Designing a Minibinder for a Planctomycetota Response Regulator

A tryptophan on a helix is the landmark of this site on a two-component system response regulator from Planctomycetota. Aliphatic and acidic residues lie around it, and nearby loops contribute a tyrosine and a proline.

Target sequence: MNSKKILIIDDEPDILWLTSLMLGKAGYEILTADSGRDVFEIIQNQKPDLLLIDLILPVIYGNWLCKQIKSSEEFKHIPIILFTAYHDIMTAEKAKSLGADGFITKPFEAKELIAKIDNILSESAAL

The starting design was a 65-residue minibinder: PSLVERKIAVLKFIIDILLAEKYKHEYMHHKGEISDEEYERLKRENRKELHIAVEALKKQLAKLQ

Here is the predicted structure of the unmutated complex.
């Protein structure tokens, strides 16, 4: 049984490392990107099972990146979880309008993130 | 717990505080409560402190291998 691949997109190297450590201990295979620039190339070459996108990225905003991925016939099937510190505006309706499959507000507990990923990946396997 | 394990717990606690501060500043900036200039300053300071704590955590984790 192959481990699931998660691509984490965040512009801060220490956050990428910390999140990679957390999810790696949970048994996932981790890919990282520090900007939106290489994301489509990484998706095409590495075929991640889920994307974890920081809403705030330099150059390319995470909401725009989410919409671009979900507009692609080739990639729209890949589940996306958005990270956000925007507690007052991020709702299930807003996440859905962006095309995201879920969101998590910062700060979060490791178990909260892992449970979100597991639930979304289980739903994707069902059809 | 060993000395290494106690240091890891302290570093994780420090990192949790630094992350909470980072996300508080992100939210304040989003709401317009701090200027772009002040936000960039706070972000730079937080990045420096977080990097120091993360590097220390890496060093302690390497001792467990």
């Amino acid at each position: 049984m192959n481990s699931k691949k998660i691509l984490i997109i965040d512009d801060e190297p220490d956050i990428l490392w910390l999140t990679s450590l957390m999810l790696g201990k949970a048994g996932y295979e981790i890919l990282t990107a520090d900007s939106g620039r290489d994301v489509f190339e990484i998706i095409q070459n590495q075929k991640p099972d889920l994307l974890l996108i920081d809403l705030i990225l330099p150059v390319i905003y995470g909401n725009w990146l989410c919409k671009q991925i979900k507009s692609s016939e080739e990639f729209k099937h890949i589940p996306i979880i958005l990270f956000t510190a925007y507690h007052d505006i991020m709702t299930a309706e807003k996440a859905k309008s962006l095309g995201a499959d879920g969101f998590i507000t910062k700060p979060f507990e490791a178990k909260e993130l892992i449970a979100k990923i597991d639930n979304i990946l289980s739903e994707s396997a069902a059809l | 717990p060993s000395l290494v394990e106690r240091k890891i717990a302290v570093l994780k606690f420090i990192i949790d505080i630094l992350l909470a501060e980072k996300y508080k500043h992100e939210y304040m900036h989003h709401k317009g409560e701090i200027s772009d200039e002040e936000y960039e300053r706070l972000k730079r300071e937080n990045r420096k402190e977080l990097h120091i704590a993360v590097e220390a955590l890496k060093k302690q984790l390497a001792k467990l291998q």

The binder's second helix lay against target D14, W17 and L18, while its first reached the target loops bearing Y86 and P107. All structures and binding effects described here were computed rather than measured, and they may be mistaken. Each step applied its edits to the baseline, meaning the best design up to that point.

Step 1. In L18I/L57V/Q60E, only binder L57, on helix 2, had been touching the target, grazing W17 and L18. The modelled interface improved, and all three edits entered the baseline. V57 settled against target W17, as did binder L61, while binder L50 reached target I15. The new I18 and E60 made no lasting contact. A smaller side chain at 57 may have let the helix sit closer in this setting, but no edit was tested alone.

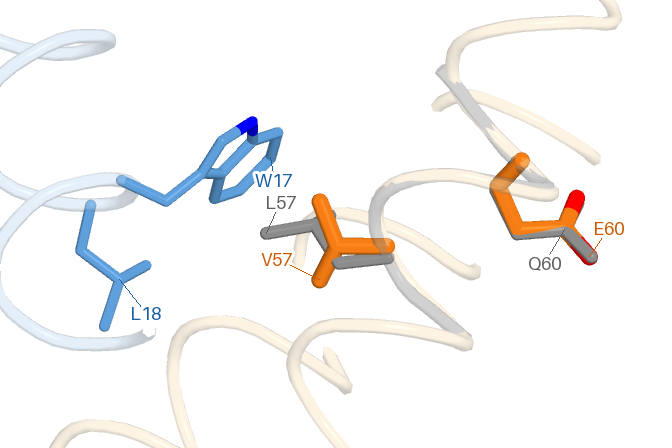
Binder edits L57V and Q60E with target W17 and L18, showing old side chains in gray, new ones in orange and target residues in blue. Each close-up shows one of several predicted models, with close polar atoms joined by dashes; the text goes by what most predictions agree on, which may be fewer bonds.

Step 2. Y23F/R47W/V54A altered a tyrosine resting on target K106 and P107, an arginine salt-bridged to target D11 and E12, and a valine nestled among target D14, W17 and L18. The modelled interface deteriorated sharply, and the baseline stood. The variant could not be placed reliably on the target. The missing hydroxyl, the bulky indole or the gap left by alanine could each have contributed.

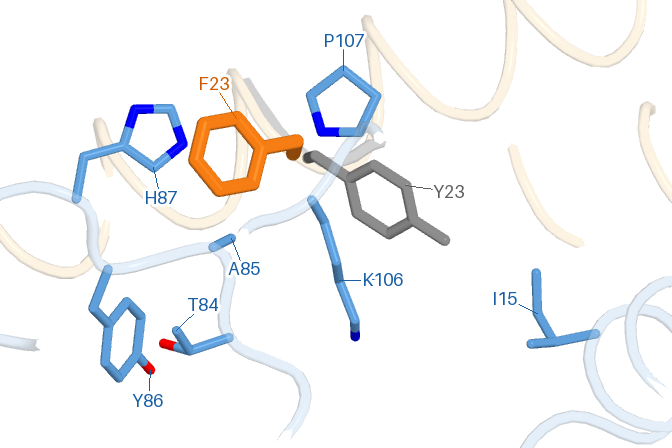
Y23F laid onto the baseline pose, with target residues including A85, K106 and P107.

Step 3. Before E26N/R47K/L61F, binder E26 brushed target I56, A85, Y86 and K106, R47 paired with target D11 and E12, and L61 lay on target W17. A large deterioration of the modelled interface followed, and the edits were dropped. N26 met target I56, K47 only grazed target E12 and P13, and F61 moved to target L21 and K25. The binder shifted: its K22 gained salt bridges to target D11 and D54, but its Y23, Y27 and H30 lost their packing against P107, D88 and Y86, respectively. The new charge pairs apparently could not replace that aromatic packing.

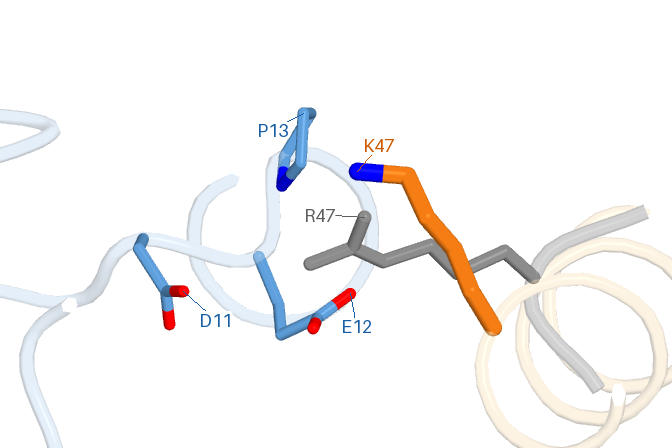
R47K beside target D11, E12 and P13.

Step 4. Y27W/R47Y/L61E replaced the binder's contacts with target Y86 and D88, with D11 and E12, and with W17, respectively. The modelled interface deteriorated severely, leaving the baseline unchanged. No dependable binding arrangement emerged. Tryptophan may have crowded the loop, and glutamate is plausibly a poorer partner than leucine for an indole ring.

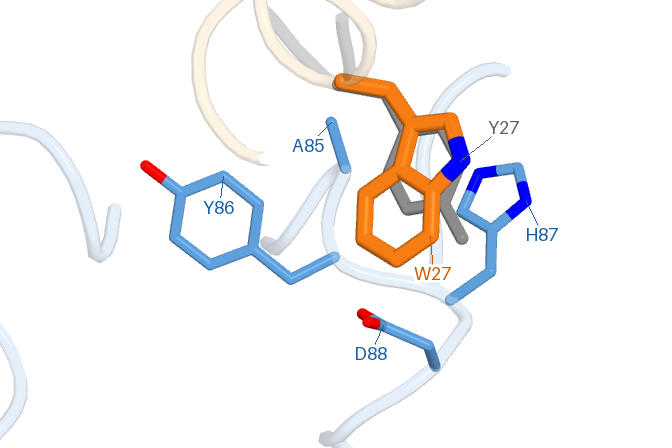
Y27W laid onto the baseline pose, near target A85, Y86, H87 and D88.

Step 5. Y23K/R47D/L61V changed the ring on target K106 and P107, the arginine at target D11 and E12, and the leucine on target W17. Here the modelled interface deteriorated greatly, with no trustworthy placement, and nothing was kept. Repulsion is a reasonable guess, since the old pose would put a lysine near target K106 and an aspartate near the acidic pair.

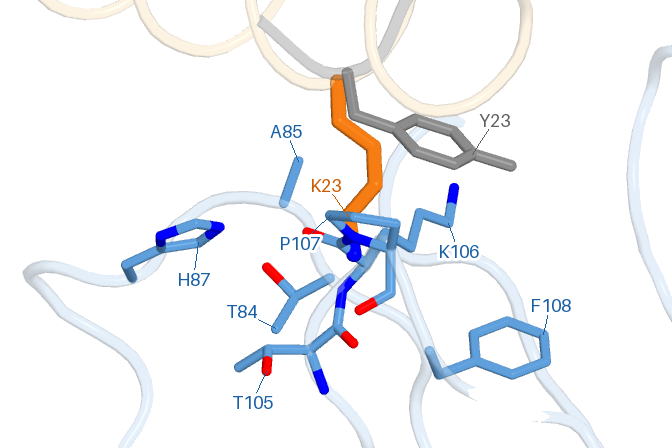
Y23K laid onto the baseline pose, with target residues including H87, K106 and P107.

Step 6. H30T/H51F/L61N involved both helices. Binder H30 had touched target Y86 and I89 and hydrogen-bonded to D88, binder H51 had hydrogen-bonded to target D14, and L61 had covered target W17. The modelled interface deteriorated steeply, and the edits were discarded. The binder's position became uncertain. Phenylalanine cannot supply histidine's hydrogen bond, and the small polar replacements probably offered less to the target's rings.

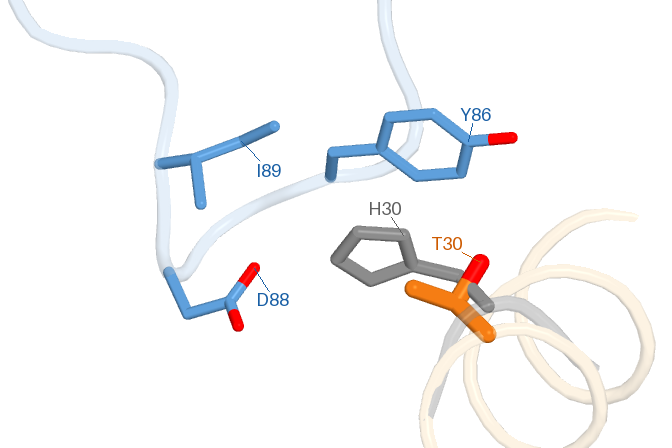
H30T laid onto the baseline pose, near target Y86, D88 and I89.

Step 7. A20R replaced a helix 1 alanine that had no stable contact with the target. The modelled interface improved, and R20 joined the baseline. The arginine lay against target P107, and because it was the only edit, the gain belongs to it. Its long side chain probably spanned a distance that alanine could not, bringing a positive charge toward target E109.

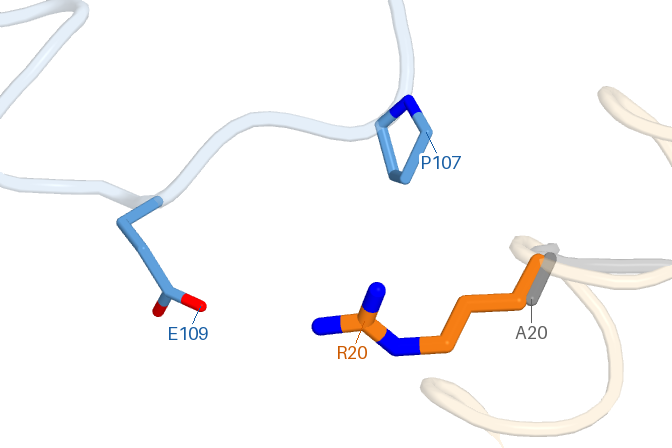
A20R with target P107 and E109.

Step 8. R20M/H30F/R47Y exchanged residues that had met target P107, Y86 and the D11 and E12 pair, respectively. The modelled interface deteriorated, so the baseline held. M20 only skimmed target P107, F30 lay against target Y86 and I89, and Y47 touched and hydrogen-bonded to target E12. Weaker contact at position 20 may have outweighed what the new rings offered.

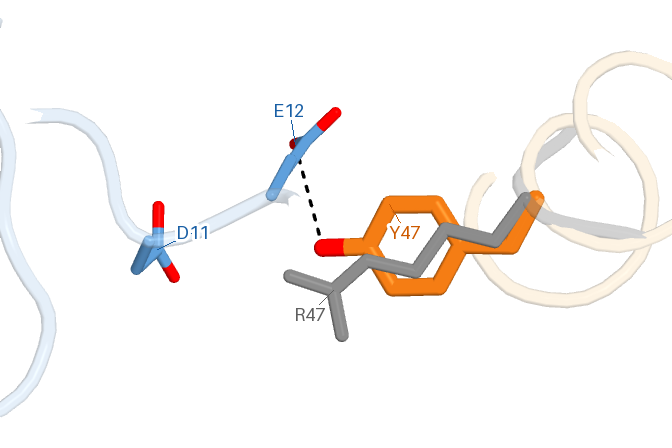
R47Y beside target D11 and E12.

Step 9. In I15M/Y23K/V54Q, binder I15 had rested on target L18, Y23 on target K106 and P107, and V54 on target D14, W17 and L18. The modelled interface deteriorated heavily, and the variant, which had no reliable pose, was set aside. Trading a ring and a compact hydrophobic group for flexible polar chains probably loosened both helices' packing on the target.

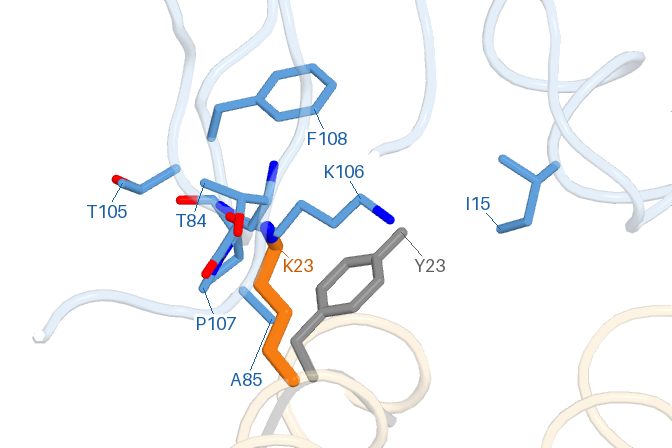
Y23K laid onto the baseline pose, with target residues including I15, K106 and P107.

Step 10. R20L/Y23F/H51Y edited both binder residues lying on target P107, along with the histidine bonded to target D14. The result was a major deterioration of the modelled interface, and the baseline stayed. No convincing complex was predicted. Y23F had also appeared in step 2, which suggests that the hydroxyl matters, although the accompanying edits could explain either result.

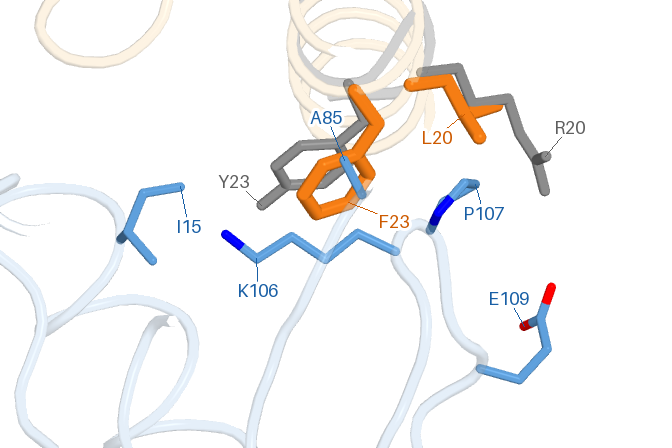
Y23F and R20L laid onto the baseline pose, with target residues including K106, P107 and E109.

Step 11. L19P/K22E/Y23L fell within helix 1, where L19 had grazed target I15, K22 had salt-bridged to target E12, and Y23 had covered target K106 and P107. The modelled interface deteriorated drastically, and none of the edits survived. The binder found no clear seat. Proline tends to break helices, and glutamate at 22 would likely repel the target's E12.

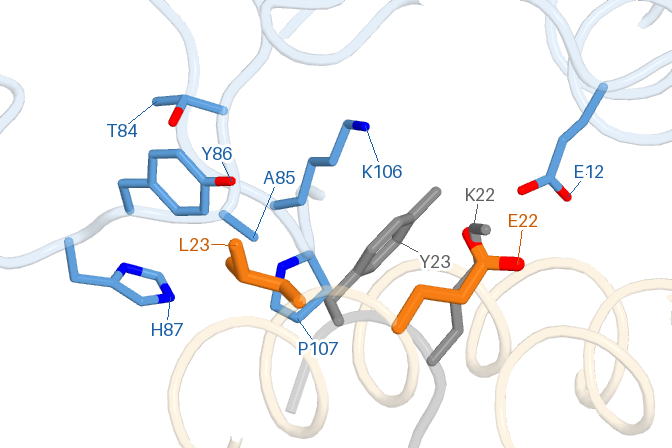
Y23L and K22E laid onto the baseline pose, with target residues including E12, K106 and P107.

Step 12. E26Y/L50H/V57F put rings in place of a glutamate near the like-charged target E12, a leucine on target D14 and I15, and a valine on target W17. The modelled interface deteriorated sharply, and the baseline was retained. The pose was too uncertain to reveal new contacts, but added bulk may have cost more than any relief of charge repulsion gained.

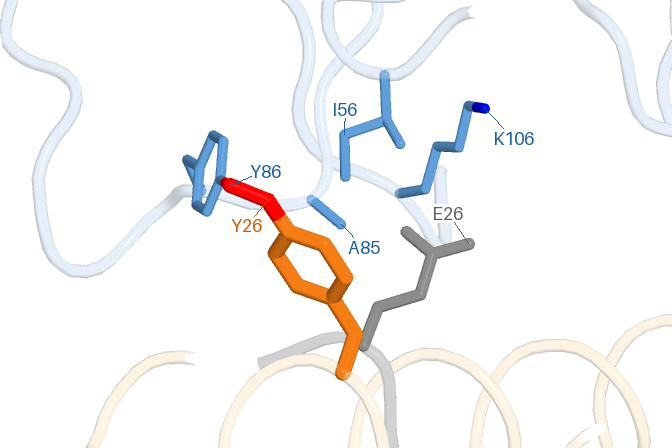
E26Y among target I56, A85, Y86 and K106.

Step 13. I15V/E26W/R47Y shortened the binder's contact with target L18, and replaced the glutamate near target E12 and the arginine paired with target D11 and E12. The modelled interface deteriorated by a wide margin, so the edits were dropped. No placement was dependable. Since a pose had survived Y47 in step 8, suspicion falls more on the large ring at 26 or the smaller side chain at 15.

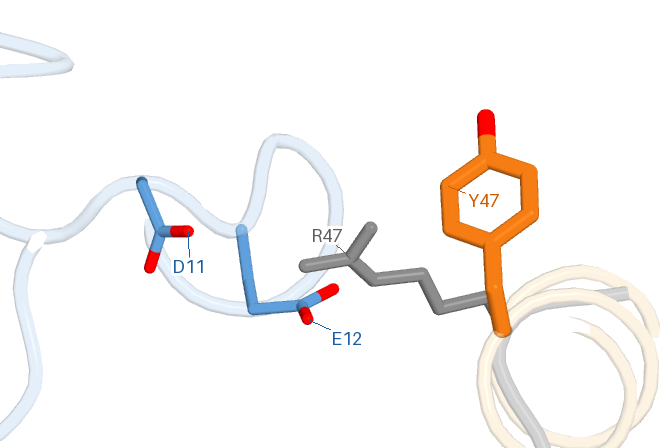
R47Y with target D11 and E12.

Step 14. Before K7I/R47N/V57L, binder K7 had no persistent target contact, R47 bridged to target D11 and E12, and V57 touched target W17. The modelled interface improved, and this variant became the baseline. I7 made no steady contact, N47 merely brushed target E12 and D14, and the restored L57 lay on target W17. Binder E26 gained packing against target A85, while L50 lost target I15. The arginine's salt bridges were evidently dispensable here, but the contacts do not explain the gain.

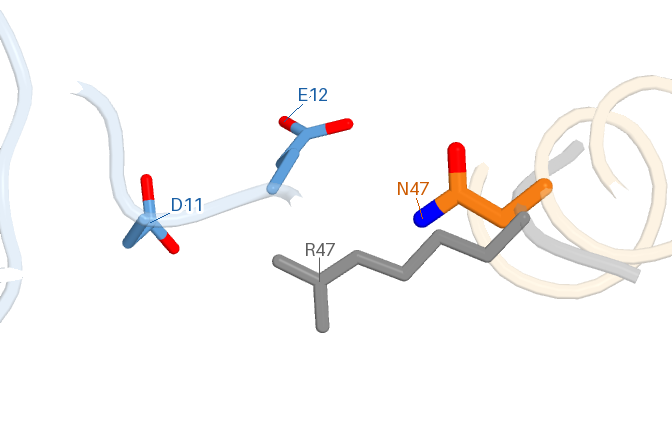
R47N beside target D11 and E12.

Step 15. K12L/N47Y/L57K changed a lysine near the like-charged target K25, the asparagine brushing target E12 and D14, and the leucine on target W17. The modelled interface deteriorated greatly, and the baseline remained. The variant lacked a credible pose. Putting a charge into the hydrophobic cover of W17 is one plausible cause.

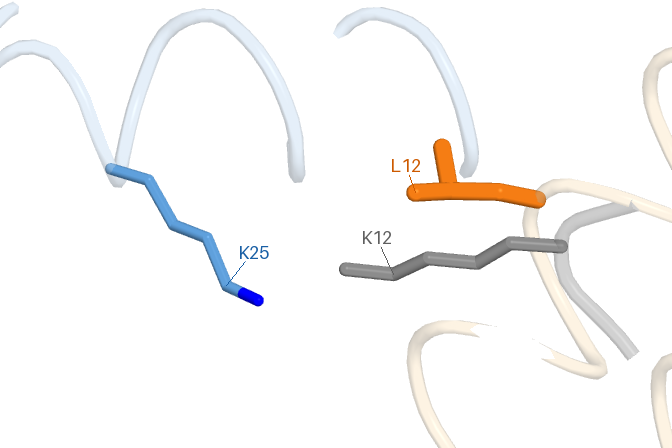
K12L laid onto the baseline pose, near target K25.

Step 16. E26G/H30I/V54N replaced the binder's contacts with target A85, with Y86 and D88, and with the patch formed by D14, W17 and L18. A severe deterioration of the modelled interface left the baseline in place. The binding position was unresolved. Glycine may have destabilized helix 1, isoleucine cannot keep the hydrogen bond to D88, and asparagine probably suited the largely hydrophobic patch poorly.

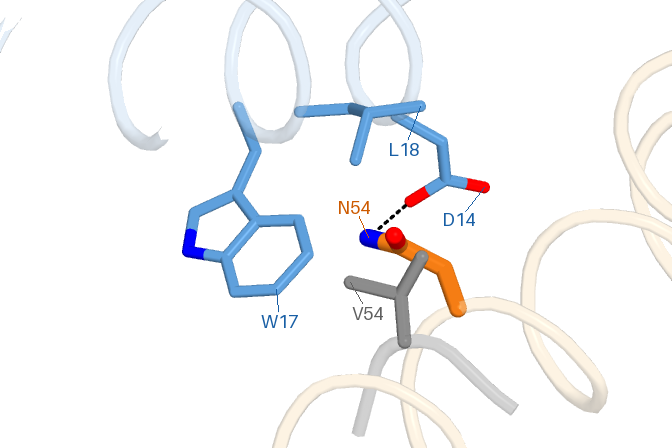
V54N among target D14, W17 and L18.

Step 17. K12R/I15F/E26Q edited helix 1 residues that had sat near target K25, on target L18 and on target A85, respectively. The modelled interface deteriorated, and the edits were not kept. R12 had no lasting contact, F15 met target M22, and Q26 stayed on A85. Binder I14 took up target L18 and binder Y23 gained A85, but R20 lost target P107. The larger residue at 15 may have nudged the helix at that contact's expense.

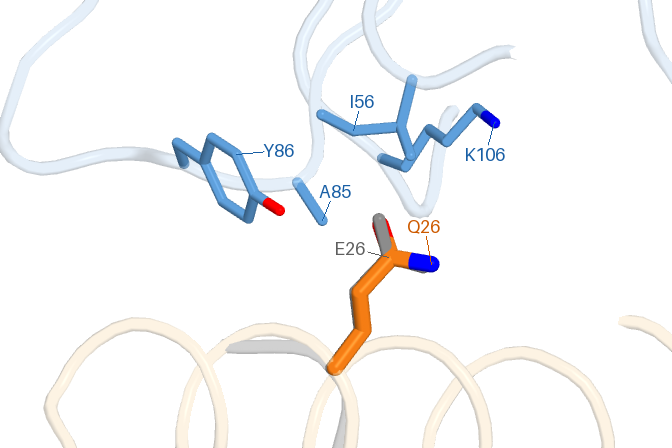
E26Q among target I56, A85, Y86 and K106.

The best design was the baseline from step 14. It differed from the start by K7I/L18I/A20R/R47N/Q60E, and its modelled interface was greatly improved and confidently predicted.

Final sequence: PSLVERIIAVLKFIIDIILREKYKHEYMHHKGEISDEEYERLKRENNKELHIAVEALKKELAKLQ

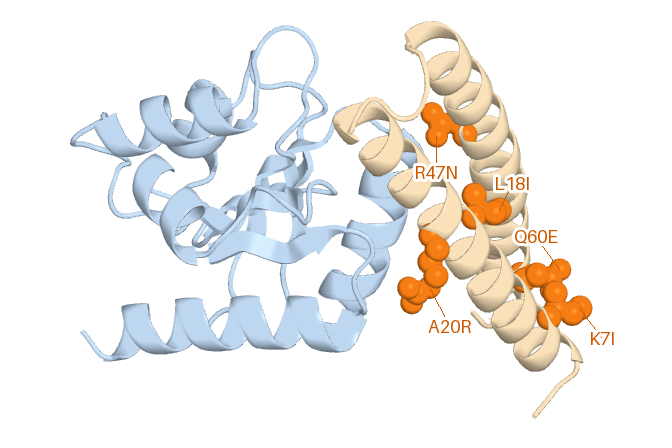
The final complex, with the target in pale blue, the binder in pale orange and side chains that differ from the start as orange spheres.

The predictions favor a binder that covers the target's tryptophan helix and its neighboring loops together. Around target W17, L18 and L21, they favor aliphatic side chains: isoleucine at binder position 15, valine at 54, leucine or valine at 57, and leucine at 61. Beside these, binder L50 and the hydrogen-bonding H51 meet target D14.

On the loop side, they favor rings and well-placed positive charges. Binder Y23 lies on target K106 and P107, Y27 and H30 meet target Y86 and D88, and K22 pairs with target E12. Arginine at 20, the only edit tested alone, reaches target P107 and salt-bridges to E109 in the final model. Position 47 can do without a charge.

The predictions disfavor replacing binder Y23 or H51, making 54 smaller or polar, putting large rings at 26 or 47, placing charges at 57 or 61, and introducing proline or glycine into helix 1. These cautions all come from combined edits, so the share owed to each remains an inference.